Researcher: The target is FlaI, a flagellar rod protein from Vibrio, or possibly one domain of it. The site is mostly helical, and the binder is an antibody Fv.

Target sequence: MHLRSEFEQLLDVFCEVNHNMSDCLIQEEIDTEEITSLVDTREQLLQKLLQLISQNGQLASLDKWQNAIEETQAIAGLMQEKTNQIGLSLRKYQHGKRSVQQYRKFI

Starting design: VH: EVQLVQSGAEVKKPGSSVKVSCKASGYTDTSGTIHWVRQAPGQGLEWIGEILPVLDTANYNQKFKDRATLTVDKSTSTAYMELSSLRSEDTAVYYCARSVSRPEKRHAFDIWGQGTLVTVSS VL: DIQMTQSPSSVSASVGDRVTITCKASQGNYKYLAWYQQKPGKSPKLLIYAANNLDSGVPSRFSDSGSGTDFTLTISSLQPEDFATYFCQQKYNSVYTFGGGTKVEIK

The two are predicted to dock like this:
């Protein structure tokens, strides 16, 4: 059974998307199409990760998963700060906030 | 050593299609993105599109969106690029290349296939 | 549509010379700029990624710099193995764009 292997591969990409989002958000000129694409990719990864957790709930106990949730929350805070600071409309950020709240069920 | 090994050269008639394969040789992680780039004789590099195998999602250069199709077969670690409605202007070497999802090297192509010459002539 | 204008298209230089190649993007930023070397009959090879990060095994005589949409590759002391064509590349607005290339030839 390779559920854990698939979960870890998806989680690796999820974590790297988070790092790319953070790196994008610290730039003086934010590439809004890049951040939008990263948010969409992260949402698709999250849906697959949650599906695997529904099949084996012990996956949510992995340290890497819990660390990824904490990173996601930190990025949500950074996105909110940048929205306020530069006046960007982040309709897609509202979607990402709902996804973050889904993670909290698994901490 | 990880390598990308592409299918052999092809000669095609105008109006037909070509499908080029790109197989990862050796151990490879499917979390990276596979890109397709072409180079016409004596010309520069032109990005066709990318595919992310873990999600099976593709993003295309607008110029090629109506004619190019990128697919992946994860069971064989093989990516494919199909280009339809070929014209003589499509004569080029077609490369596949990998970018990793790690932030430090994101958007850079660190491993390239050897290239596949596609010649379109009547 | 994003354009990358690379100049010069060719340069004739001697071993030991300092060679400078420029790229100008119609839109973009330096953060994800990469440079590639291509020798005749070979695939491109990555030199520099994510702005001024040398790929493994690339000699320290290669460096880049940039601000806004203007980017520069410098070879501080040209060696015989450096005669090749060089390409810049960026990702911006979900598009990967290459410069037209600069052929570095022996004088």
């Amino acid at each position: 059974m390779h559920l854990r292997s698939e979960f870890e591969q998806l989680l690796d990409v999820f974590c790297e998307v988070n790092h790319n989002m953070s790196d994008c958000l610290i730039q003086e000129e934010i590439d809004t199409e890049e951040i939008t694409s990263l948010v969409d990719t992260r949402e698709q990864l999250l849906q697959k990760l949650l599906q695997l957790i529904s099949q084996n709930g012990q996956l949510a106990s992995l340290d890497k998963w819990q660390n990824a949730i904490e990173e996601t929350q930190a990025i949500a805070g950074l996105m909110q700060e940048k929205t306020n600071q530069i006046g960007l409309s982040l309709r897609k950020y509202q979607h990402g906030k709902r996804s973050v709240q889904q993670y909290r069920k698994f901490i | 050593e990880v390598q990308l090994v592409q299918s052999g050269a092809e000669v095609k008639k105008p109006g037909s299609s070509v499908k080029v394969s790109c197989k990862a040789s050796g151990y490879t992680d499917t979390s990276g993105t596979i890109h397709w780039v072409r180079q016409a004789p004596g010309q520069g590099l032109e990005w066709i599109g990318e595919i992310l195998p873990v999600l099976d999602t593709a993003n295309y250069n607008q110029k090629f969106k109506d004619r190019a199709t990128l697919t992946v077969d994860k069971s064989t670690s093989t990516a494919y690029m199909e280009l339809s409605s070929l014209r003589s202007e499509d004569t080029a070497v077609y490369y596949c290349a990998r970018s990793v999802s790690r932030p430090e090297k994101r958007h850079a192509f660190d491993i390239w296939g050897q290239g596949t010459l596609v010649t379109v002539s009547s | 549509d994003i354009q990358m204008t690379q100049s010069p298209s060719s340069v004739s230089a001697s071993v030991g010379d300092r060679v400078t190649i420029t790229c100008k993007a119609s839109q973009g930023n330096y953060k994800y700029l990469a440079w590639y070397q291509q020798k005749p009959g070979k695939s491109p090879k990555l030199l520099i990624y994510a702005a001024n990060n040398l790929d493994s095994g690339v000699p320290s005589r290669f460096s880049d710099s940039g601000s806004g949409t203007d980017f520069t590759l410098t070879i501080s002391s040209l060696q015989p193995e450096d005669f090749a064509t060089y390409f810049c590349q960026q990702k911006y607005n979900s598009v990967y764009t290459f410069g037209g290339g600069t052929k570095v030839e022996i004088k």

Modeller: All the structures and outcomes here are model predictions, untested by experiment. Numbering is sequential along each chain. Binder residues carry VH or VL, and the rest belong to the target. Each variant is compared with the template, the best design so far.

Researcher: VH V54, in CDR-H2, rests against V13. Does VH V54W confer improved recognition of the target?

Modeller: No, predicted recognition worsens. The tryptophan cannot be placed reliably, and may be too bulky for this spot.

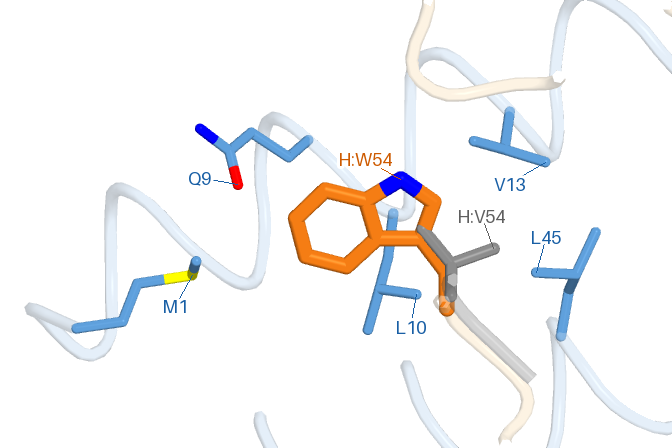
VH V54W is shown with the old side chain gray, the new one orange and target residues, including L10, V13 and L45, blue. Dashes in these pictures mark polar contacts in a single prediction; the text counts only contacts that most of the models share.

Researcher: VL N29, in CDR-L1, has no consistent target contact. Does the VL N29S variant bind more tightly than the template?

Modeller: No, it is predicted to bind about as tightly. Serine finds no lasting partner either, which probably explains the tolerance.

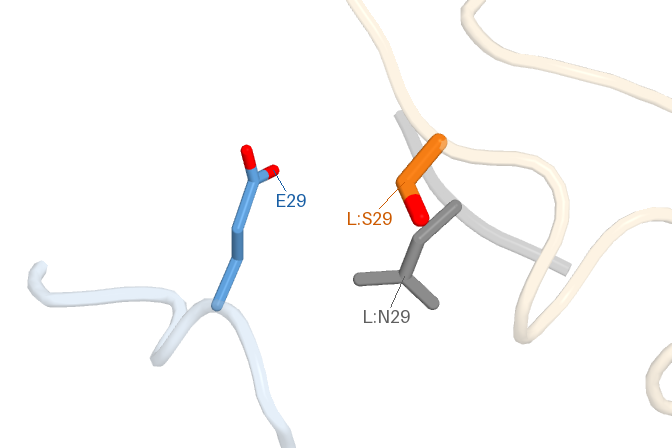
VL N29S is shown with target E29.

Researcher: VL K31, in CDR-L1, forms a salt bridge with D23 and leans on Q27. Tell me whether VL K31R affects binding.

Modeller: It doesn't appear to in the predictions. Arginine loses the Q27 contact but keeps the salt bridge, suggesting either positive side chain serves.

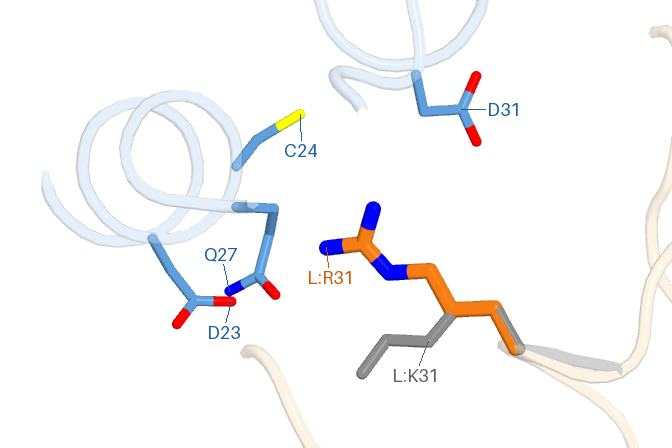
VL K31R is shown with target D23 and Q27, the old binder overlaid on the new pose.

Researcher: Back at the valine against V13, does VH V54D compromise recognition?

Modeller: Yes, modelled recognition is compromised. The aspartate's placement is uncertain, but a charge probably suits this nonpolar patch poorly. Together with tryptophan, it suggests a need for a small hydrophobic residue.

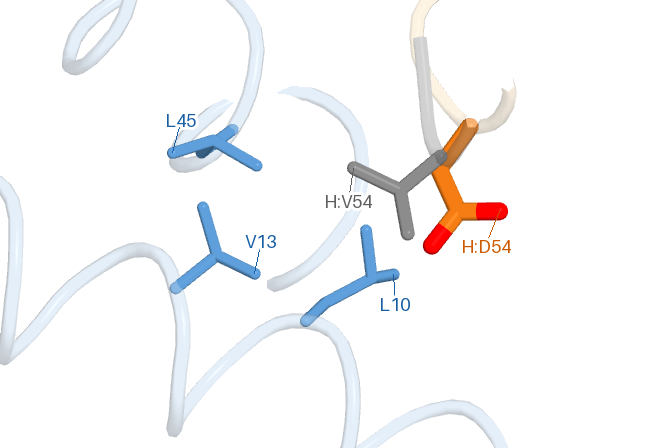
VH V54D is overlaid on the earlier pose, with target L10, V13 and L45.

Researcher: VH P103, in CDR-H3, lies against H19. Does VH P103H confer improved recognition?

Modeller: No, predicted recognition is essentially unaffected. Histidine only grazes E16 and D23, apparently offering no advantage over proline.

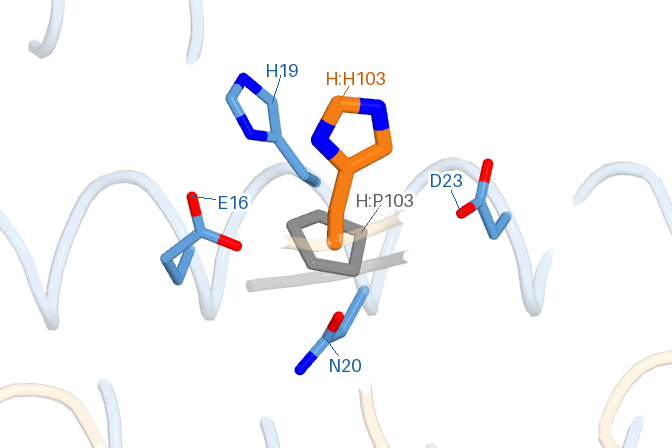
VH P103H is shown with target E16, H19, N20 and D23.

Researcher: VH L55, in CDR-H2, nestles against Q44, L45 and K48. Does the VH L55E variant bind more tightly than the template?

Modeller: No, it is predicted to bind far less tightly. No dependable arrangement emerges for glutamate. Despite the charge on K48, this patch probably calls for nonpolar packing against its side-chain carbons.

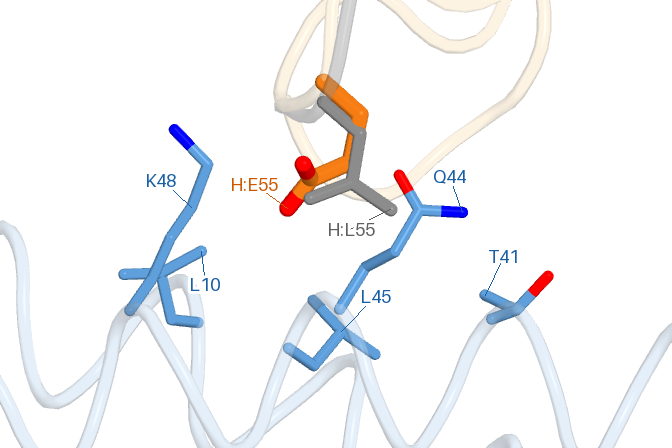
VH L55E is overlaid on the earlier pose, with target Q44, L45 and K48.

Researcher: Returning to the proline against H19, tell me whether VH P103G affects binding.

Modeller: It seems to: predicted binding improves, and this becomes the template. The glycine backbone hydrogen-bonds to N20, while VH R102 takes over the H19 contact. VL S94 gains a hydrogen bond to E33, though VL K31 loses its salt bridge and VH S101 its packing against E16. Glycine's flexibility may let the loop settle better against the helix.

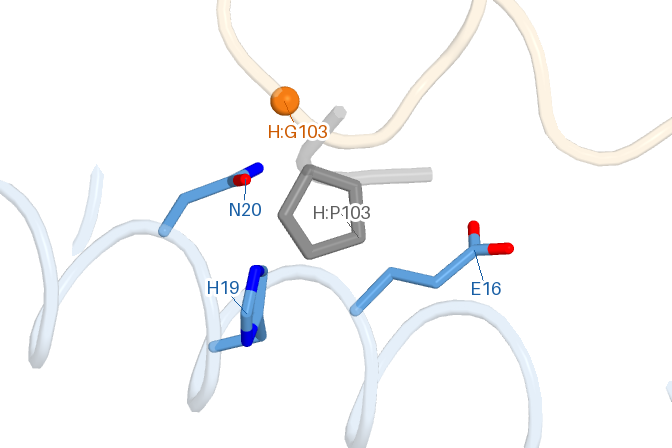
VH P103G is shown with target E16, H19 and N20.

Researcher: VH L55 still meets Q44, L45 and K48. Does VH L55I compromise recognition?

Modeller: Yes, computed recognition suffers. Isoleucine reaches the same residues, and VH T57 gains a hydrogen bond to Q44, but VL S94 loses its bond to E33. Branching nearer the backbone may fit less well, so hydrophobicity alone seems insufficient.

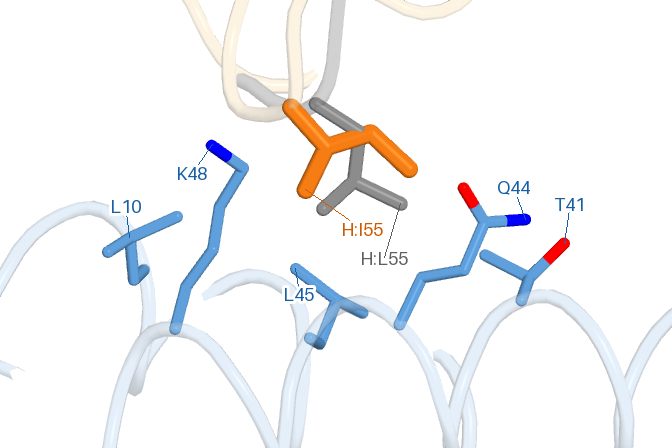
VH L55I is shown with target Q44, L45 and K48.

Researcher: VH R106, in CDR-H3, lies along N20 and forms a salt bridge with E34. Does VH R106N confer improved recognition?

Modeller: No, predicted recognition stays about level. Asparagine gives up the salt bridge and hydrogen-bonds to N20, and the pose shifts. Gains elsewhere, including VL contacts with Q27 and D31, may offset the losses in CDR-H3.

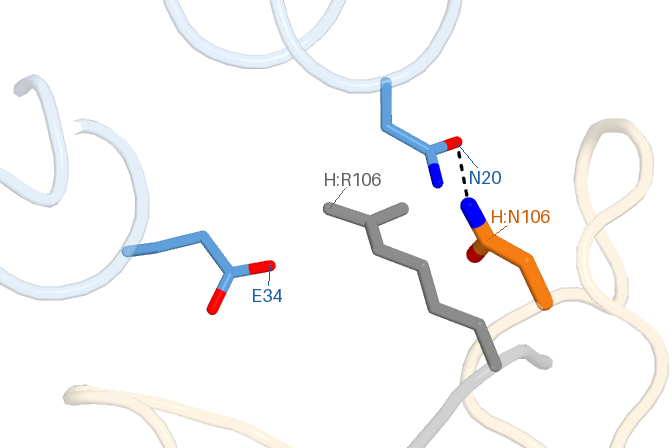
VH R106N is shown with target N20 and E34.

Researcher: In this template, VL Y32 of CDR-L1 only brushes D31 and E34. Does the VL Y32K variant bind more tightly?

Modeller: Yes, it is predicted to, and it becomes the template. Lysine forms salt bridges with D31, E33 and E34, and VL N29 gains a hydrogen bond to D31. A positive charge in this acidic cluster apparently outweighs losing the VL K91 bridge to E34 and the VL S94 bond to E33.

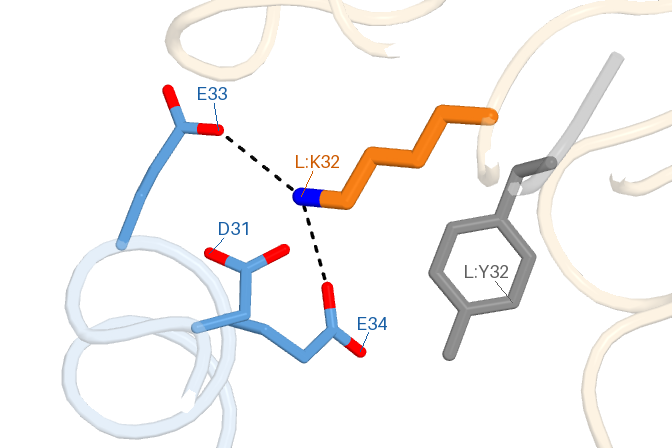
VL Y32K is shown with target D31, E33 and E34.

Researcher: Tell me whether VH L55F, replacing the leucine against Q44, L45 and K48, affects binding.

Modeller: It seems to: modelled binding weakens sharply. Phenylalanine keeps those neighbours and adds T41, so the contacts alone don't explain the drop. As with isoleucine, shape may be the problem.

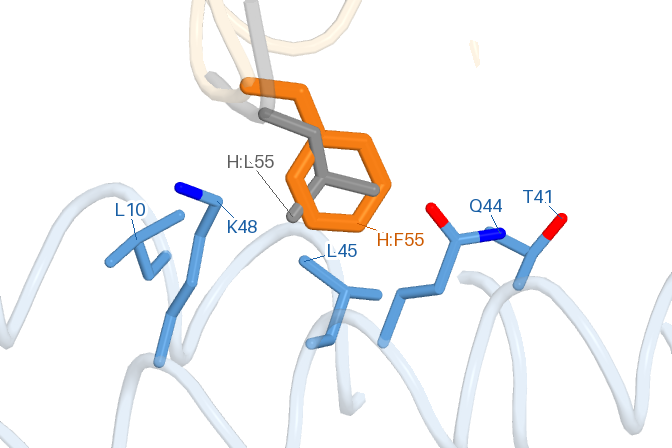
VH L55F is shown with target T41, Q44, L45 and K48.

Researcher: VL K32 now pairs with D31, E33 and E34. Does VL K32N compromise recognition?

Modeller: Yes, predicted recognition is severely compromised. Neutral asparagine holds no stable contact with the target. Since tyrosine also trails lysine, the charge and its reach probably matter.

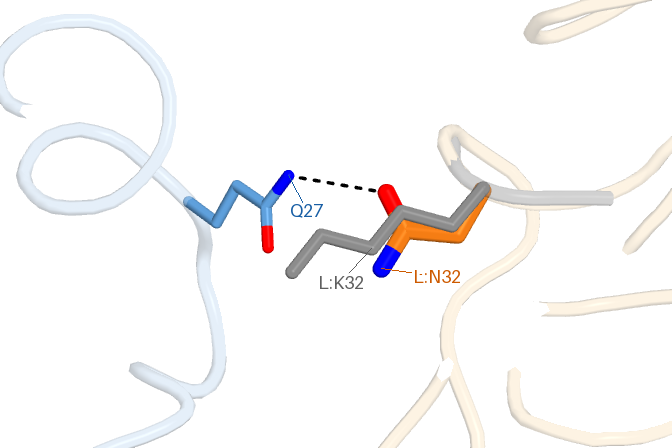
VL K32N is shown with target Q27, the old binder overlaid on the new pose.

Researcher: VH S101, in CDR-H3, makes a backbone hydrogen bond to N20. Does VH S101L confer improved recognition?

Modeller: Yes, computed recognition improves, and the mutation joins the template. Leucine keeps that bond and adds packing against V13 and E16, plausibly covering more nonpolar surface. Elsewhere, VH T30 meets Q9 and VL K31 hydrogen-bonds to Q27.

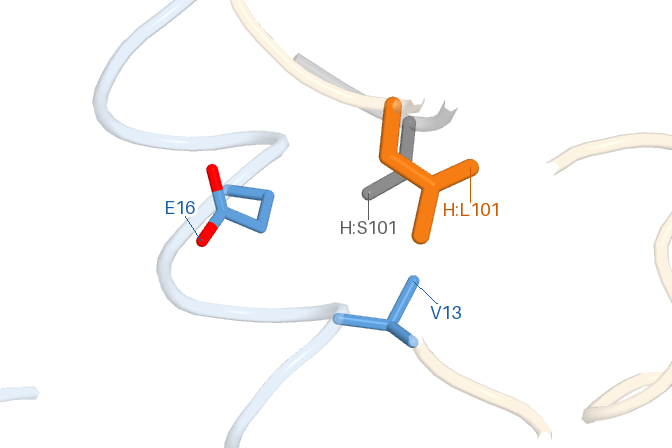
VH S101L is shown with target V13 and E16.

Researcher: VH G103 also bonds to N20 through its backbone. Does the VH G103S variant bind more tightly than the template?

Modeller: No, far less tightly in the predictions. Serine hydrogen-bonds to H19 and D23 instead. VH R102 loses its packing and salt bridge with E16, and VH V54 loses contact with L10. Even a small side chain may disturb the loop conformation that glycine permits.

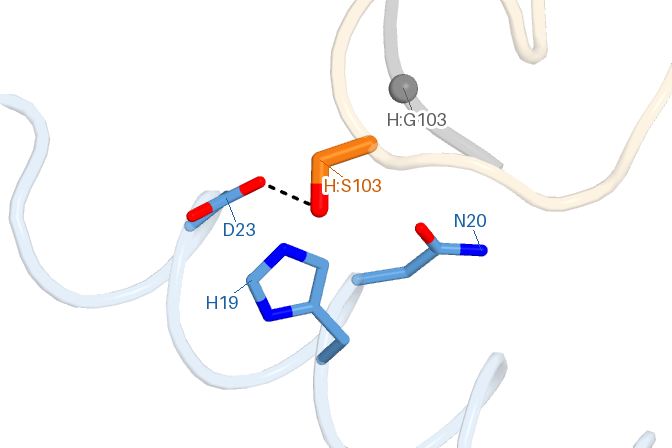
VH G103S is shown with target H19, N20 and D23.

Researcher: VH D29, in CDR-H1, just skims Q9 and V13. Tell me whether VH D29F affects binding.

Modeller: It seems to: predicted binding improves, and this becomes the template. Phenylalanine makes no persistent contact with the target, so the contacts leave the gain unexplained.

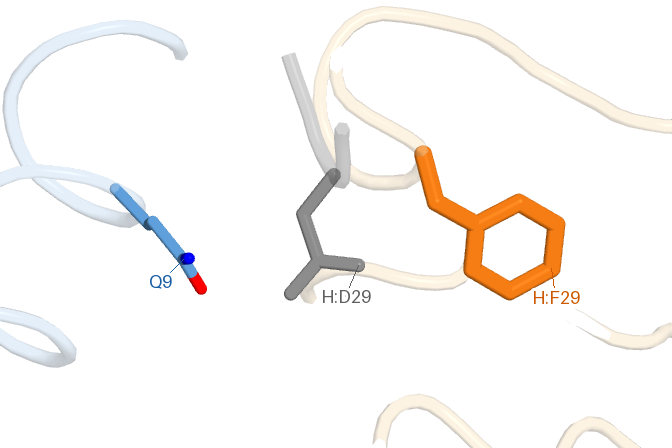
VH D29F is shown with target Q9.

Researcher: VH T57, in CDR-H2, lightly touches Q44. Does VH T57H compromise recognition?

Modeller: Yes, modelled recognition is compromised. Histidine touches Q44 just as lightly, and VL S94 regains its hydrogen bond to E33. Neither accounts for the decline.

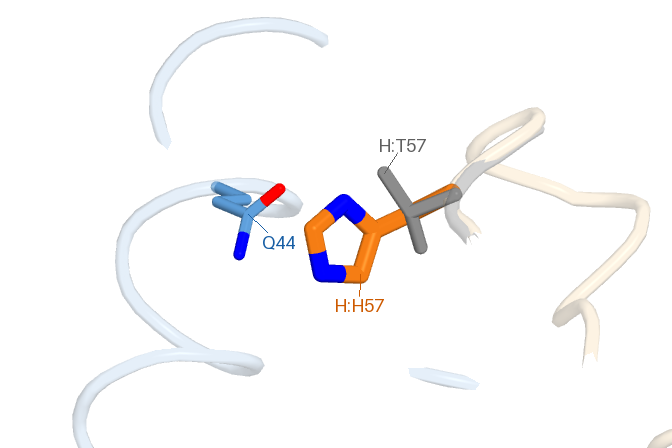
VH T57H is shown with target Q44.

Researcher: Which design is best overall?

Modeller: The one carrying VH D29F/S101L/P103G and VL Y32K. It ranks far above the start, and its interface is predicted with confidence.

Its sequence is: VH: EVQLVQSGAEVKKPGSSVKVSCKASGYTFTSGTIHWVRQAPGQGLEWIGEILPVLDTANYNQKFKDRATLTVDKSTSTAYMELSSLRSEDTAVYYCARSVLRGEKRHAFDIWGQGTLVTVSS VL: DIQMTQSPSSVSASVGDRVTITCKASQGNYKKLAWYQQKPGKSPKLLIYAANNLDSGVPSRFSDSGSGTDFTLTISSLQPEDFATYFCQQKYNSVYTFGGGTKVEIK

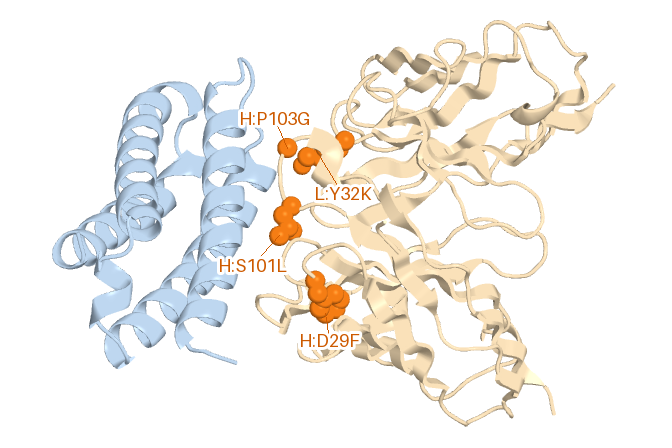
The whole final complex is shown with the target pale blue, the binder pale orange and side chains differing from the start as orange spheres.

Researcher: What does this target want from a binder?

Modeller: The predictions favor a grip on three patches. The first takes closely fitted hydrophobic side chains: VH V54 against L10 and V13, and VH L55 against Q44, L45 and K48. Acidic or aromatic replacements fare worse at both, and even isoleucine falls short of leucine.

Along the helix from V13 to N20, they favor hydrophobic VH L101 and flexible VH G103, both making backbone bonds to N20, with VH R102 engaging E16 and H19. At the acidic patch, they favor positive VL K32 pairing with D31 and E34. VH R106 also bridges to E34, though asparagine is tolerated there in an earlier template. VH F29 is preferred without an evident contact.

The predictions argue against replacing VH G103 with serine, neutralizing VL K32, or assuming that an extra contact makes a better design.